# Designing a nanobody against a CobQ/CobB/MinD/ParA domain protein

Our target is a CobQ/CobB/MinD/ParA nucleotide binding domain-containing protein from a bioreactor metagenome.

Target sequence: MVLIVAEPSVSGISDMERIIRTAEIFHTPLCVCVNKADINLEMTEQIERFCEEKQIPFVGTIPYDPLAVTAINDGITIVEIDCPSGRAVRQIYAETLRLLHAGVRGIKE

Starting nanobody, numbered sequentially along its chain: QVQLVETGGGLVQPGGSLRLSCTASGFTSNNRRMTWYRQAPGKQRELVAVIWRVPGQKNYTDSVRGRFTISRDNTKNMVYLQMNSLKPEDTAVYYCNVGGGDSWGQGTQVTVSS

This is the structural model for those sequences.
């Protein structure tokens, strides 16, 4: 399973679509989340709508988080601290694992 | 097809409070964002607040930040808008929307009169 981390920009959407086309050729299961979802709500919406139309699972958003910059500068990951982006990443990881387990069972069929 | 029903509007004095509710149905994804918009007479519809299921992230337009609170009940596909410290400029028809879809309900009128 491939988790796509998209950004709500023209280039971010274009990159996501290219990755999706490649994964479809190889029949690779996909899911999508949006990083910095709050910096452009309109483009985040475009990503969400695209996922619904293509029946690609949307597993969540990651807010822009100034504490993530601080963690990177201190040499620690955002999942090691209790911050909005770290909590979001942990929830997205859990959602992705649930989809992966469902996809593994579907593949065995 | 998505169906949206807004309730809870009314007439209040400045400084008052209202709680809006929206029931959304007819969609297949449980991770779609839910949004409140408002439209005053002669103005364009504007975003007020948005909420996602994962991670429960919320965003607000600056004019309502600190006064309005968006929340959702994912088991009932309901979204709420708690509006406190209401001002005359909050007077509008309030609409909810799911995932930025093209379907709109009739909205609920909020009037703040001094």

Every structure and binding outcome here is a computational prediction, and none comes from an experiment.

## Step 1: Q57R

We begin with Q57R in the binder's CDR2. It sharply reduces predicted binding relative to the template, our leading design at any given moment. Gln57 hydrogen-bonds to the target's Thr61 and rests against Pro63. With arginine, the binder finds no reliable placement, perhaps because the longer, charged side chain cannot reproduce that fit. We keep the starting design.

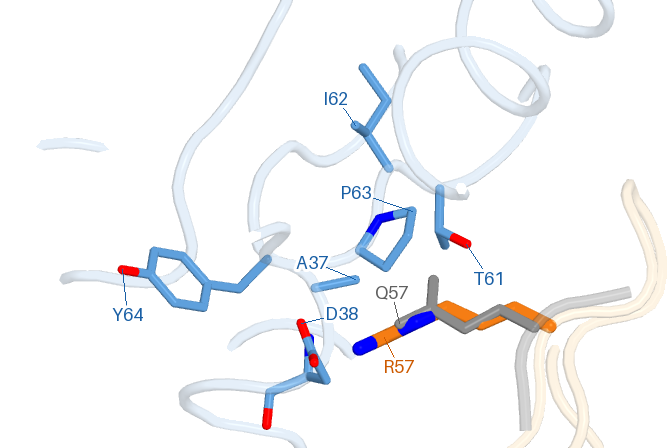
Q57R, overlaid on the template's pose near target Thr61 and Pro63, with the old side chain gray, the new one orange and target residues blue. Only one of the repeated predictions is pictured each time, with dashes for its possible hydrogen bonds; the text goes by what most predictions agree on, which may be fewer bonds.

## Step 2: R33K and N59D

Next we check R33K in CDR1 with N59D in CDR2, and in silico they look like a major downgrade. The binder's Arg33 forms a salt bridge with target Glu45, lies against Glu48 and hydrogen-bonds to the Leu41 backbone. Its Asn59 contacts target Asp38 and Leu41. The variant's position is uncertain. Lysine offers fewer hydrogen bonds, and aspartate may repel Asp38, so either mutation could be responsible.

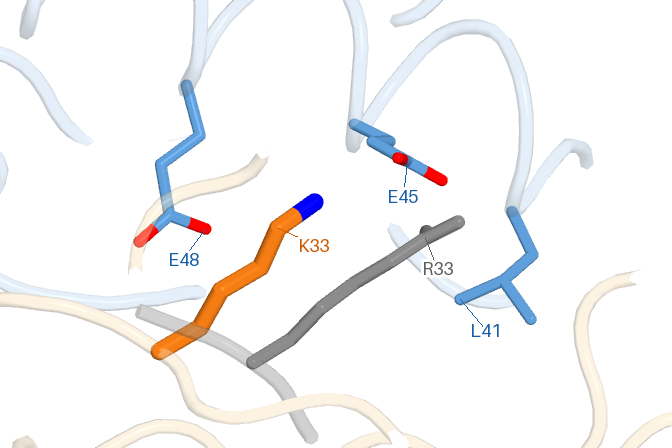
R33K beside target Leu41, Glu45 and Glu48.

## Step 3: G101R

For predicted binding, G101R in CDR3 is inconsequential. The binder's Gly101 only grazes target Arg49, whereas arginine makes a salt bridge with Glu52. Why no gain? An exposed charge pair may barely repay the cost of shedding water and ordering a long side chain. The template keeps its glycine.

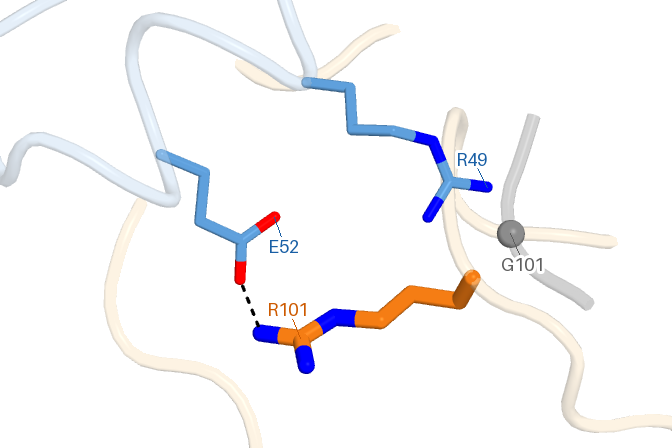
G101R with target Arg49 and Glu52.

## Step 4: G100P

After G100P, also in CDR3, the modelled interface is plausibly more stable. The binder's Gly100 uses its backbone to hydrogen-bond to target Arg49. Proline instead sets its ring against Glu48 and Arg49, on one face of a helix. Elsewhere, binder Arg33 and Leu47 lose their hold on target Leu41. The added nonpolar surface seems to outweigh these losses, and this variant becomes the template.

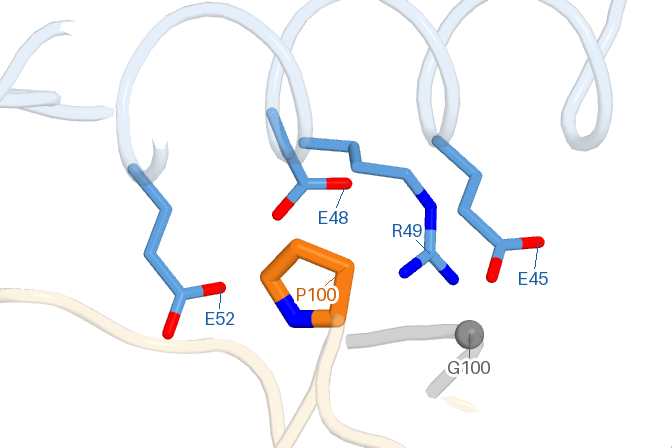
G100P facing target Glu45, Glu48, Arg49 and Glu52.

## Step 5: W52S

We set W52S in CDR2 against the new template, and its predicted binding is far inferior. The binder's Trp52 touches target Leu41, Glu48, Phe58 and Thr61, and hydrogen-bonds to Glu48. Serine is presumably much too small to span helix and loop this way, and no convincing complex emerges. Tryptophan stays.

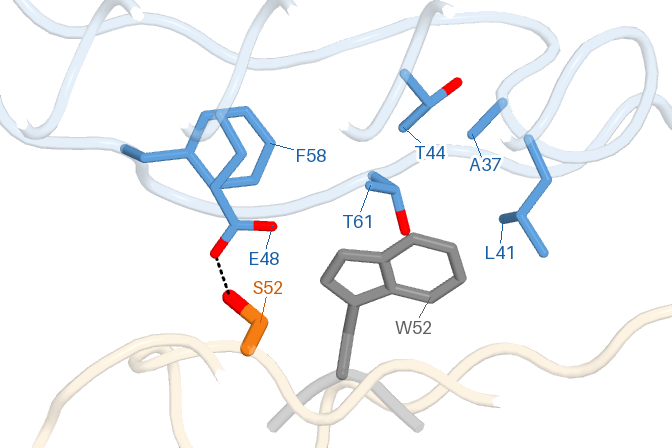
W52S among target Leu41, Glu48, Phe58 and Thr61.

## Step 6: V50P

What V50P does to computed binding is reduce it severely. The binder's Val50, at the start of CDR2, leans on target Leu41. With proline, the binding mode is unresolved. Proline lacks a backbone hydrogen-bond donor, so it may distort the strand supporting this loop. We keep valine.

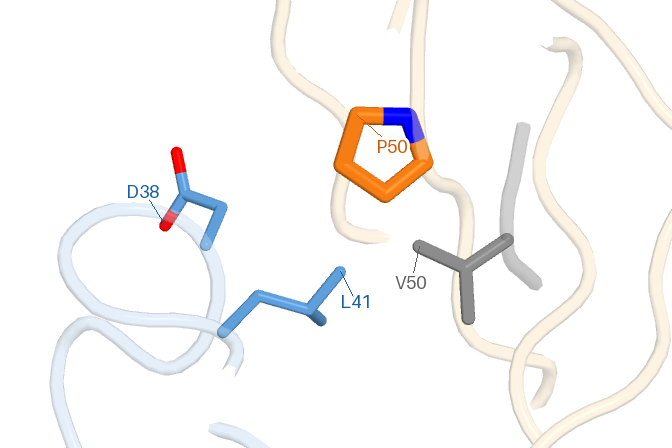
V50P near target Asp38 and Leu41.

## Step 7: R33I

Checked in silico, R33I looks like a steep downgrade. In this template, the binder's Arg33 forms salt bridges with target Glu45 and Glu48. Isoleucine has neither the charge nor the reach for that, which likely explains why the variant cannot be placed reliably. Arginine remains.

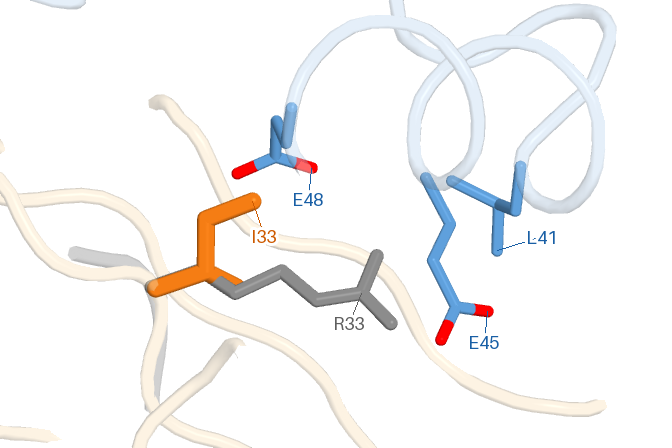
R33I overlaid on the template's pose, beside target Leu41, Glu45 and Glu48.

## Step 8: R33Y and R53Y

For predicted binding, R33Y with R53Y in CDR2 is very harmful. The binder's Arg33 serves target Glu45 and Glu48, while its Arg53 pairs with Glu95, close to the like-charged target Arg98. Tyrosines would remove that possible repulsion, but also the salt bridges at both sites. No dependable complex results, and we cannot divide the blame.

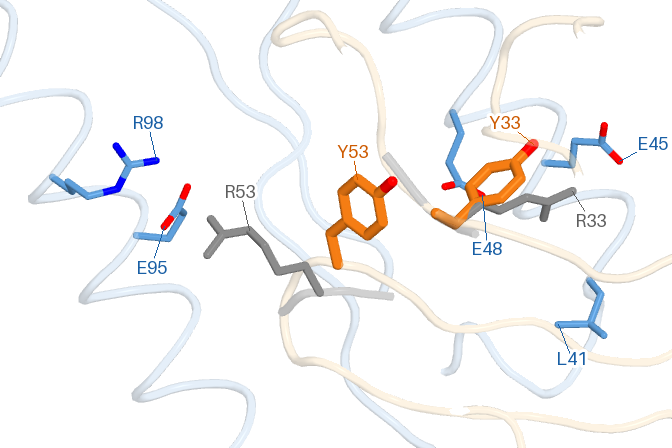
R33Y and R53Y overlaid on the template's pose, with target Glu45, Glu48, Glu95 and Arg98.

## Step 9: N59H and G99N

With N59H in CDR2 and G99N in CDR3, the predicted interface is plausibly more stable. The binder's Asn59 touches only target Leu41 in this template, while histidine also reaches Asp38. Position 99 goes from no consistent contact to brushing target Glu45.

Elsewhere, binder Leu47 regains target Leu41, and binder Trp52 picks up Ala37 but loses its packing against Glu48. Binder Arg32 gives up its salt bridge to Glu52. The histidine ring may cover the target better, but neither mutation is tested alone. Both go into the template.

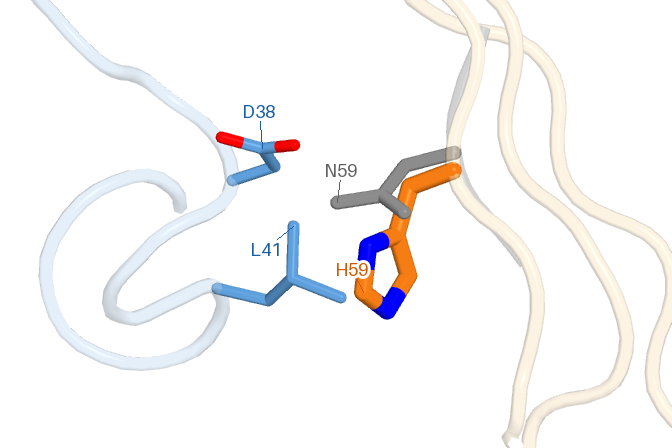
N59H beside target Asp38 and Leu41.

## Step 10: P100L

Set against that template, P100L shows superior predicted binding. The binder's Pro100 contacts target Glu48 and Arg49, whereas leucine lies against Glu45 and Arg49. These charged side chains have hydrocarbon stems, which can plausibly cradle a leucine.

CDR1 shifts its contacts too. Binder Arg32 now forms salt bridges with target Glu48 and Glu52 and meets Phe58. Meanwhile, binder Asn31 loses hydrogen bonds to Glu95 and the Phe58 backbone, and binder Trp52 leaves Ala37. The gain may owe something to this rearrangement. We carry Leu100 forward.

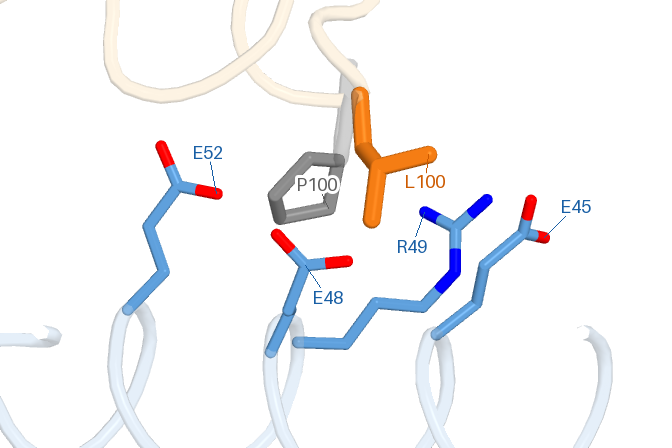
P100L along target Glu45, Glu48, Arg49 and Glu52.

## Step 11: Q57I and L100Y

Together, Q57I and L100Y greatly reduce predicted binding, and leave the binder's placement in doubt. Isoleucine cannot make the side-chain hydrogen bond from binder Gln57 to target Thr61. Tyrosine may be too bulky for leucine's spot by target Glu45 and Arg49. Either could matter, and we adopt neither.

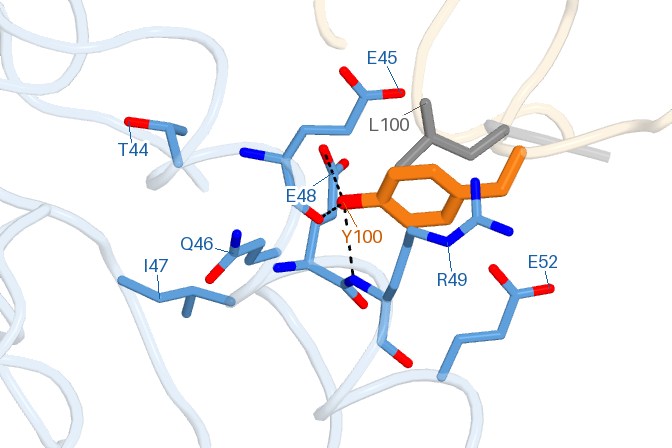
L100Y near target Glu45, Glu48 and Arg49.

## Step 12: P55F and L100R

We check P55F in CDR2 with L100R, and computationally they look like a large downgrade. The binder's Pro55 nestles against target Thr61 and Ala88, where phenylalanine might be crowded. Arginine at binder position 100 could attract target Glu45, but also repel Arg49. Without a trustworthy complex, these remain guesses. The template stands.

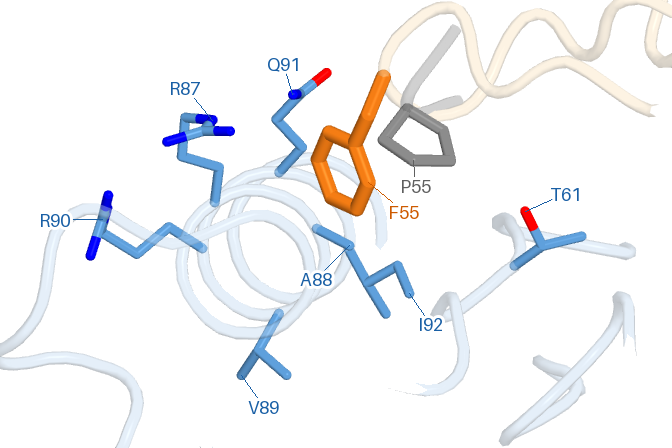
P55F overlaid on the template's pose, near target Thr61, Ala88 and Gln91.

## Step 13: W52I

For modelled binding, W52I is highly damaging. The binder's Trp52 now rests on target Leu41 and Thr61 and still hydrogen-bonds to Glu48. Isoleucine is hydrophobic, but has no flat ring or side-chain donor. The variant settles nowhere convincingly, suggesting that hydrophobicity alone is insufficient. We retain tryptophan.

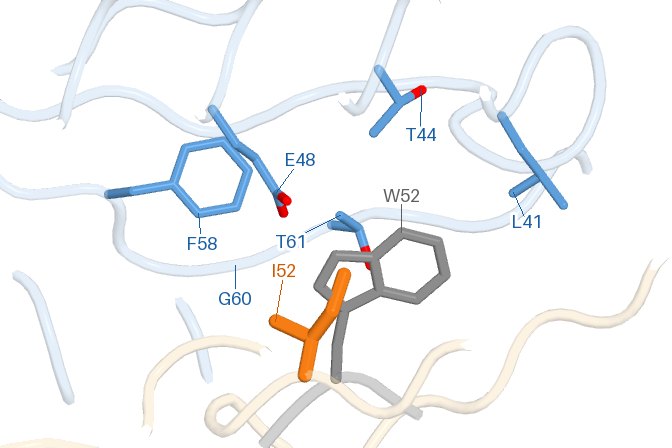
W52I among target Leu41, Glu48 and Thr61.

## Step 14: W52Y

After W52Y, the computed interface is plausibly far less stable. Tyrosine offers both a ring and a donor, yet gives no reliable binding mode. Taking serine, isoleucine and tyrosine together, we infer that the site needs tryptophan's particular shape to cover target Leu41 and Thr61 while bonding to Glu48. Trp52 stays in the binder.

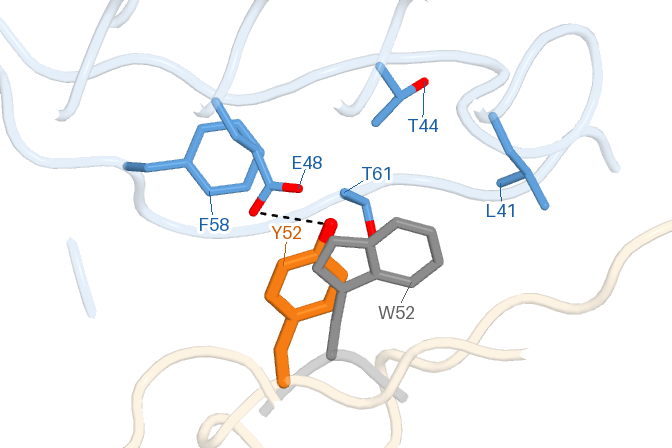
W52Y with target Leu41, Glu48, Phe58 and Thr61.

## Step 15: R53K and Q57Y

We compare the R53K and Q57Y variant with the template, and find its predicted binding much inferior. Lysine keeps the charge that binder Arg53 offers target Glu95, but changes its geometry. Tyrosine may not fit where binder Gln57 meets target Thr61 and Pro63. The complex is poorly defined, and although every replacement of Gln57 accompanies a large loss, we cannot clear the lysine.

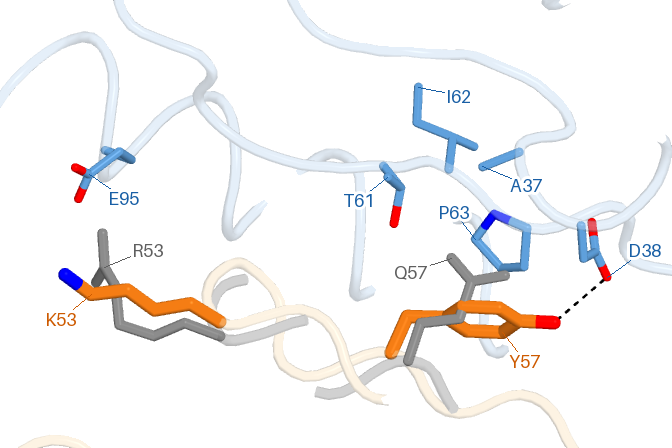
Q57Y and R53K with target Thr61, Pro63 and Glu95.

## Step 16: P55T

What P55T does to expected binding is cut it drastically, leaving no credible placement. Threonine is close to proline in size, so crowding seems an incomplete explanation here. The binder's Pro55 both touches target Thr61 and Ala88 and restricts its own backbone, and threonine may let CDR2 lose that shape. We keep proline.

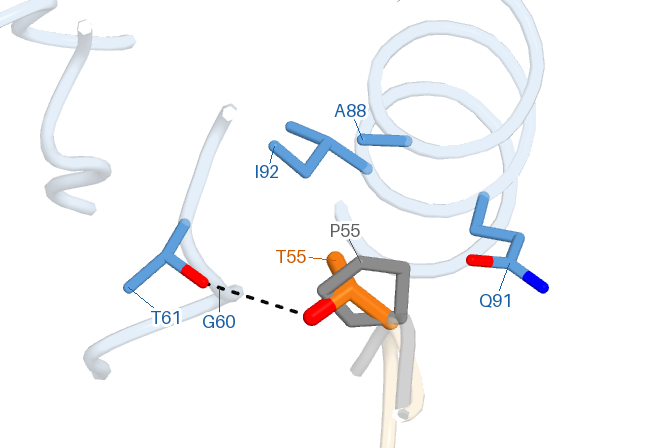
P55T near target Thr61, Ala88 and Gln91.

## Step 17: R32K and G56D

Checked in silico, R32K in CDR1 with G56D in CDR2 looks like a severe downgrade. The binder's Arg32 links target Glu48 and Glu52 and lies against Phe58, which lysine's smaller tip may struggle to match. Binder Gly56 makes no lasting contact, but aspartate could strain the turn. The variant's orientation is unclear, as is which mutation matters. Neither is kept.

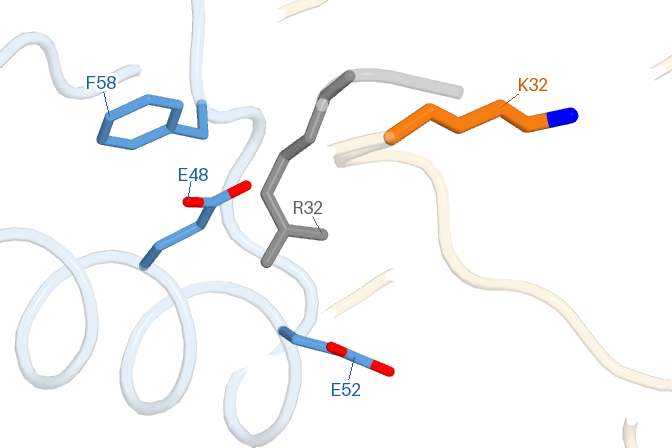
R32K with target Glu48, Glu52 and Phe58.

## Step 18: V50T

For predicted binding, V50T makes essentially no difference. The binder's Val50 touches target Leu41, while threonine has no persistent contact, and binder Trp52 gains one with Phe58. Threonine shares valine's branched shape, so the trouble with proline probably concerns the backbone more than the lost contact. The template keeps valine.

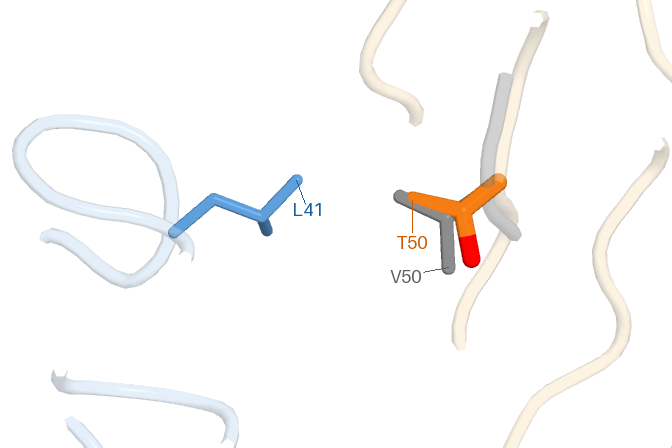
V50T beside target Leu41.

## Step 19: P55A

After P55A, the modelled interface is plausibly much less stable, and the binder has no well-supported position. Alanine should fit easily beside target Thr61 and Ala88, so excess bulk is an unlikely cause. All the substitutions at binder position 55 remove proline's ring, which points to its stiffness, its snug fit, or both. Proline stays.

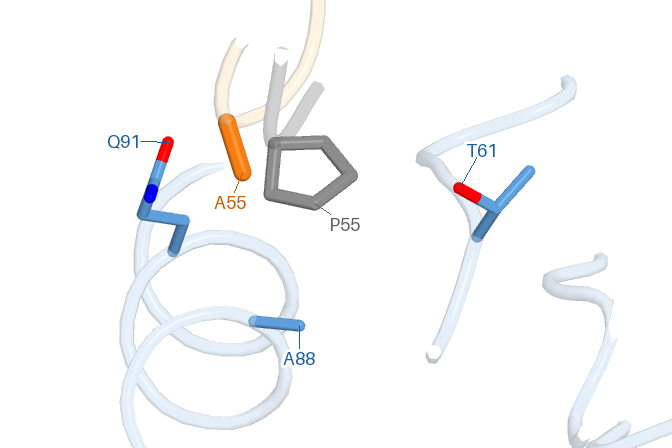
P55A overlaid on the template's pose, beside target Thr61, Ala88 and Gln91.

## What this target wants from a binder

The best design is the one from step 10, carrying N59H, G99N and G100L relative to the start. Its predicted binding is far better than the starting nanobody's, though confidence in the modelled interface is only moderate.

Final sequence: QVQLVETGGGLVQPGGSLRLSCTASGFTSNNRRMTWYRQAPGKQRELVAVIWRVPGQKHYTDSVRGRFTISRDNTKNMVYLQMNSLKPEDTAVYYCNVNLGDSWGQGTQVTVSS

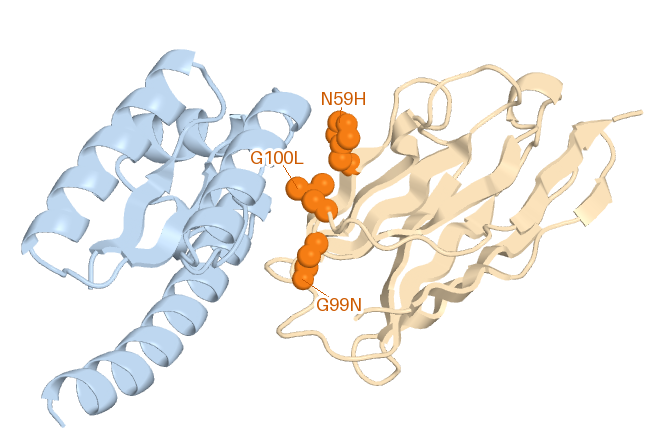
The final complex, with the target pale blue, the binder pale orange and side chains that differ from the start as orange spheres.

The predictions favor arginines facing the target's glutamates: binder Arg33 for Glu45 and Glu48, Arg32 for Glu48 and Glu52, and Arg53 for Glu95. Only Arg33 is tested alone, so the case for the others is weaker. Adding another arginine at position 101 brings no predicted gain.

They also favor a precisely shaped CDR2. That means Trp52 between target Leu41, Glu48 and Thr61, Pro55 against Thr61 and Ala88, and Gln57 bonding to Thr61. Binder Val54, which is never varied, adds a backbone hydrogen bond to Thr61 and nonpolar contact around Val59 and Ile92. Binder Leu47, Val50 and His59 gather around target Leu41, with threonine tolerated at position 50 and histidine's benefit inseparable from that of Asn99.

In CDR3, the predictions favor a medium-sized nonpolar side chain at position 100, against target Glu45 and Arg49, with leucine ahead of proline and proline ahead of glycine. They argue against replacing Trp52, Pro55 or Gln57, removing the charge at position 33, or putting proline at position 50.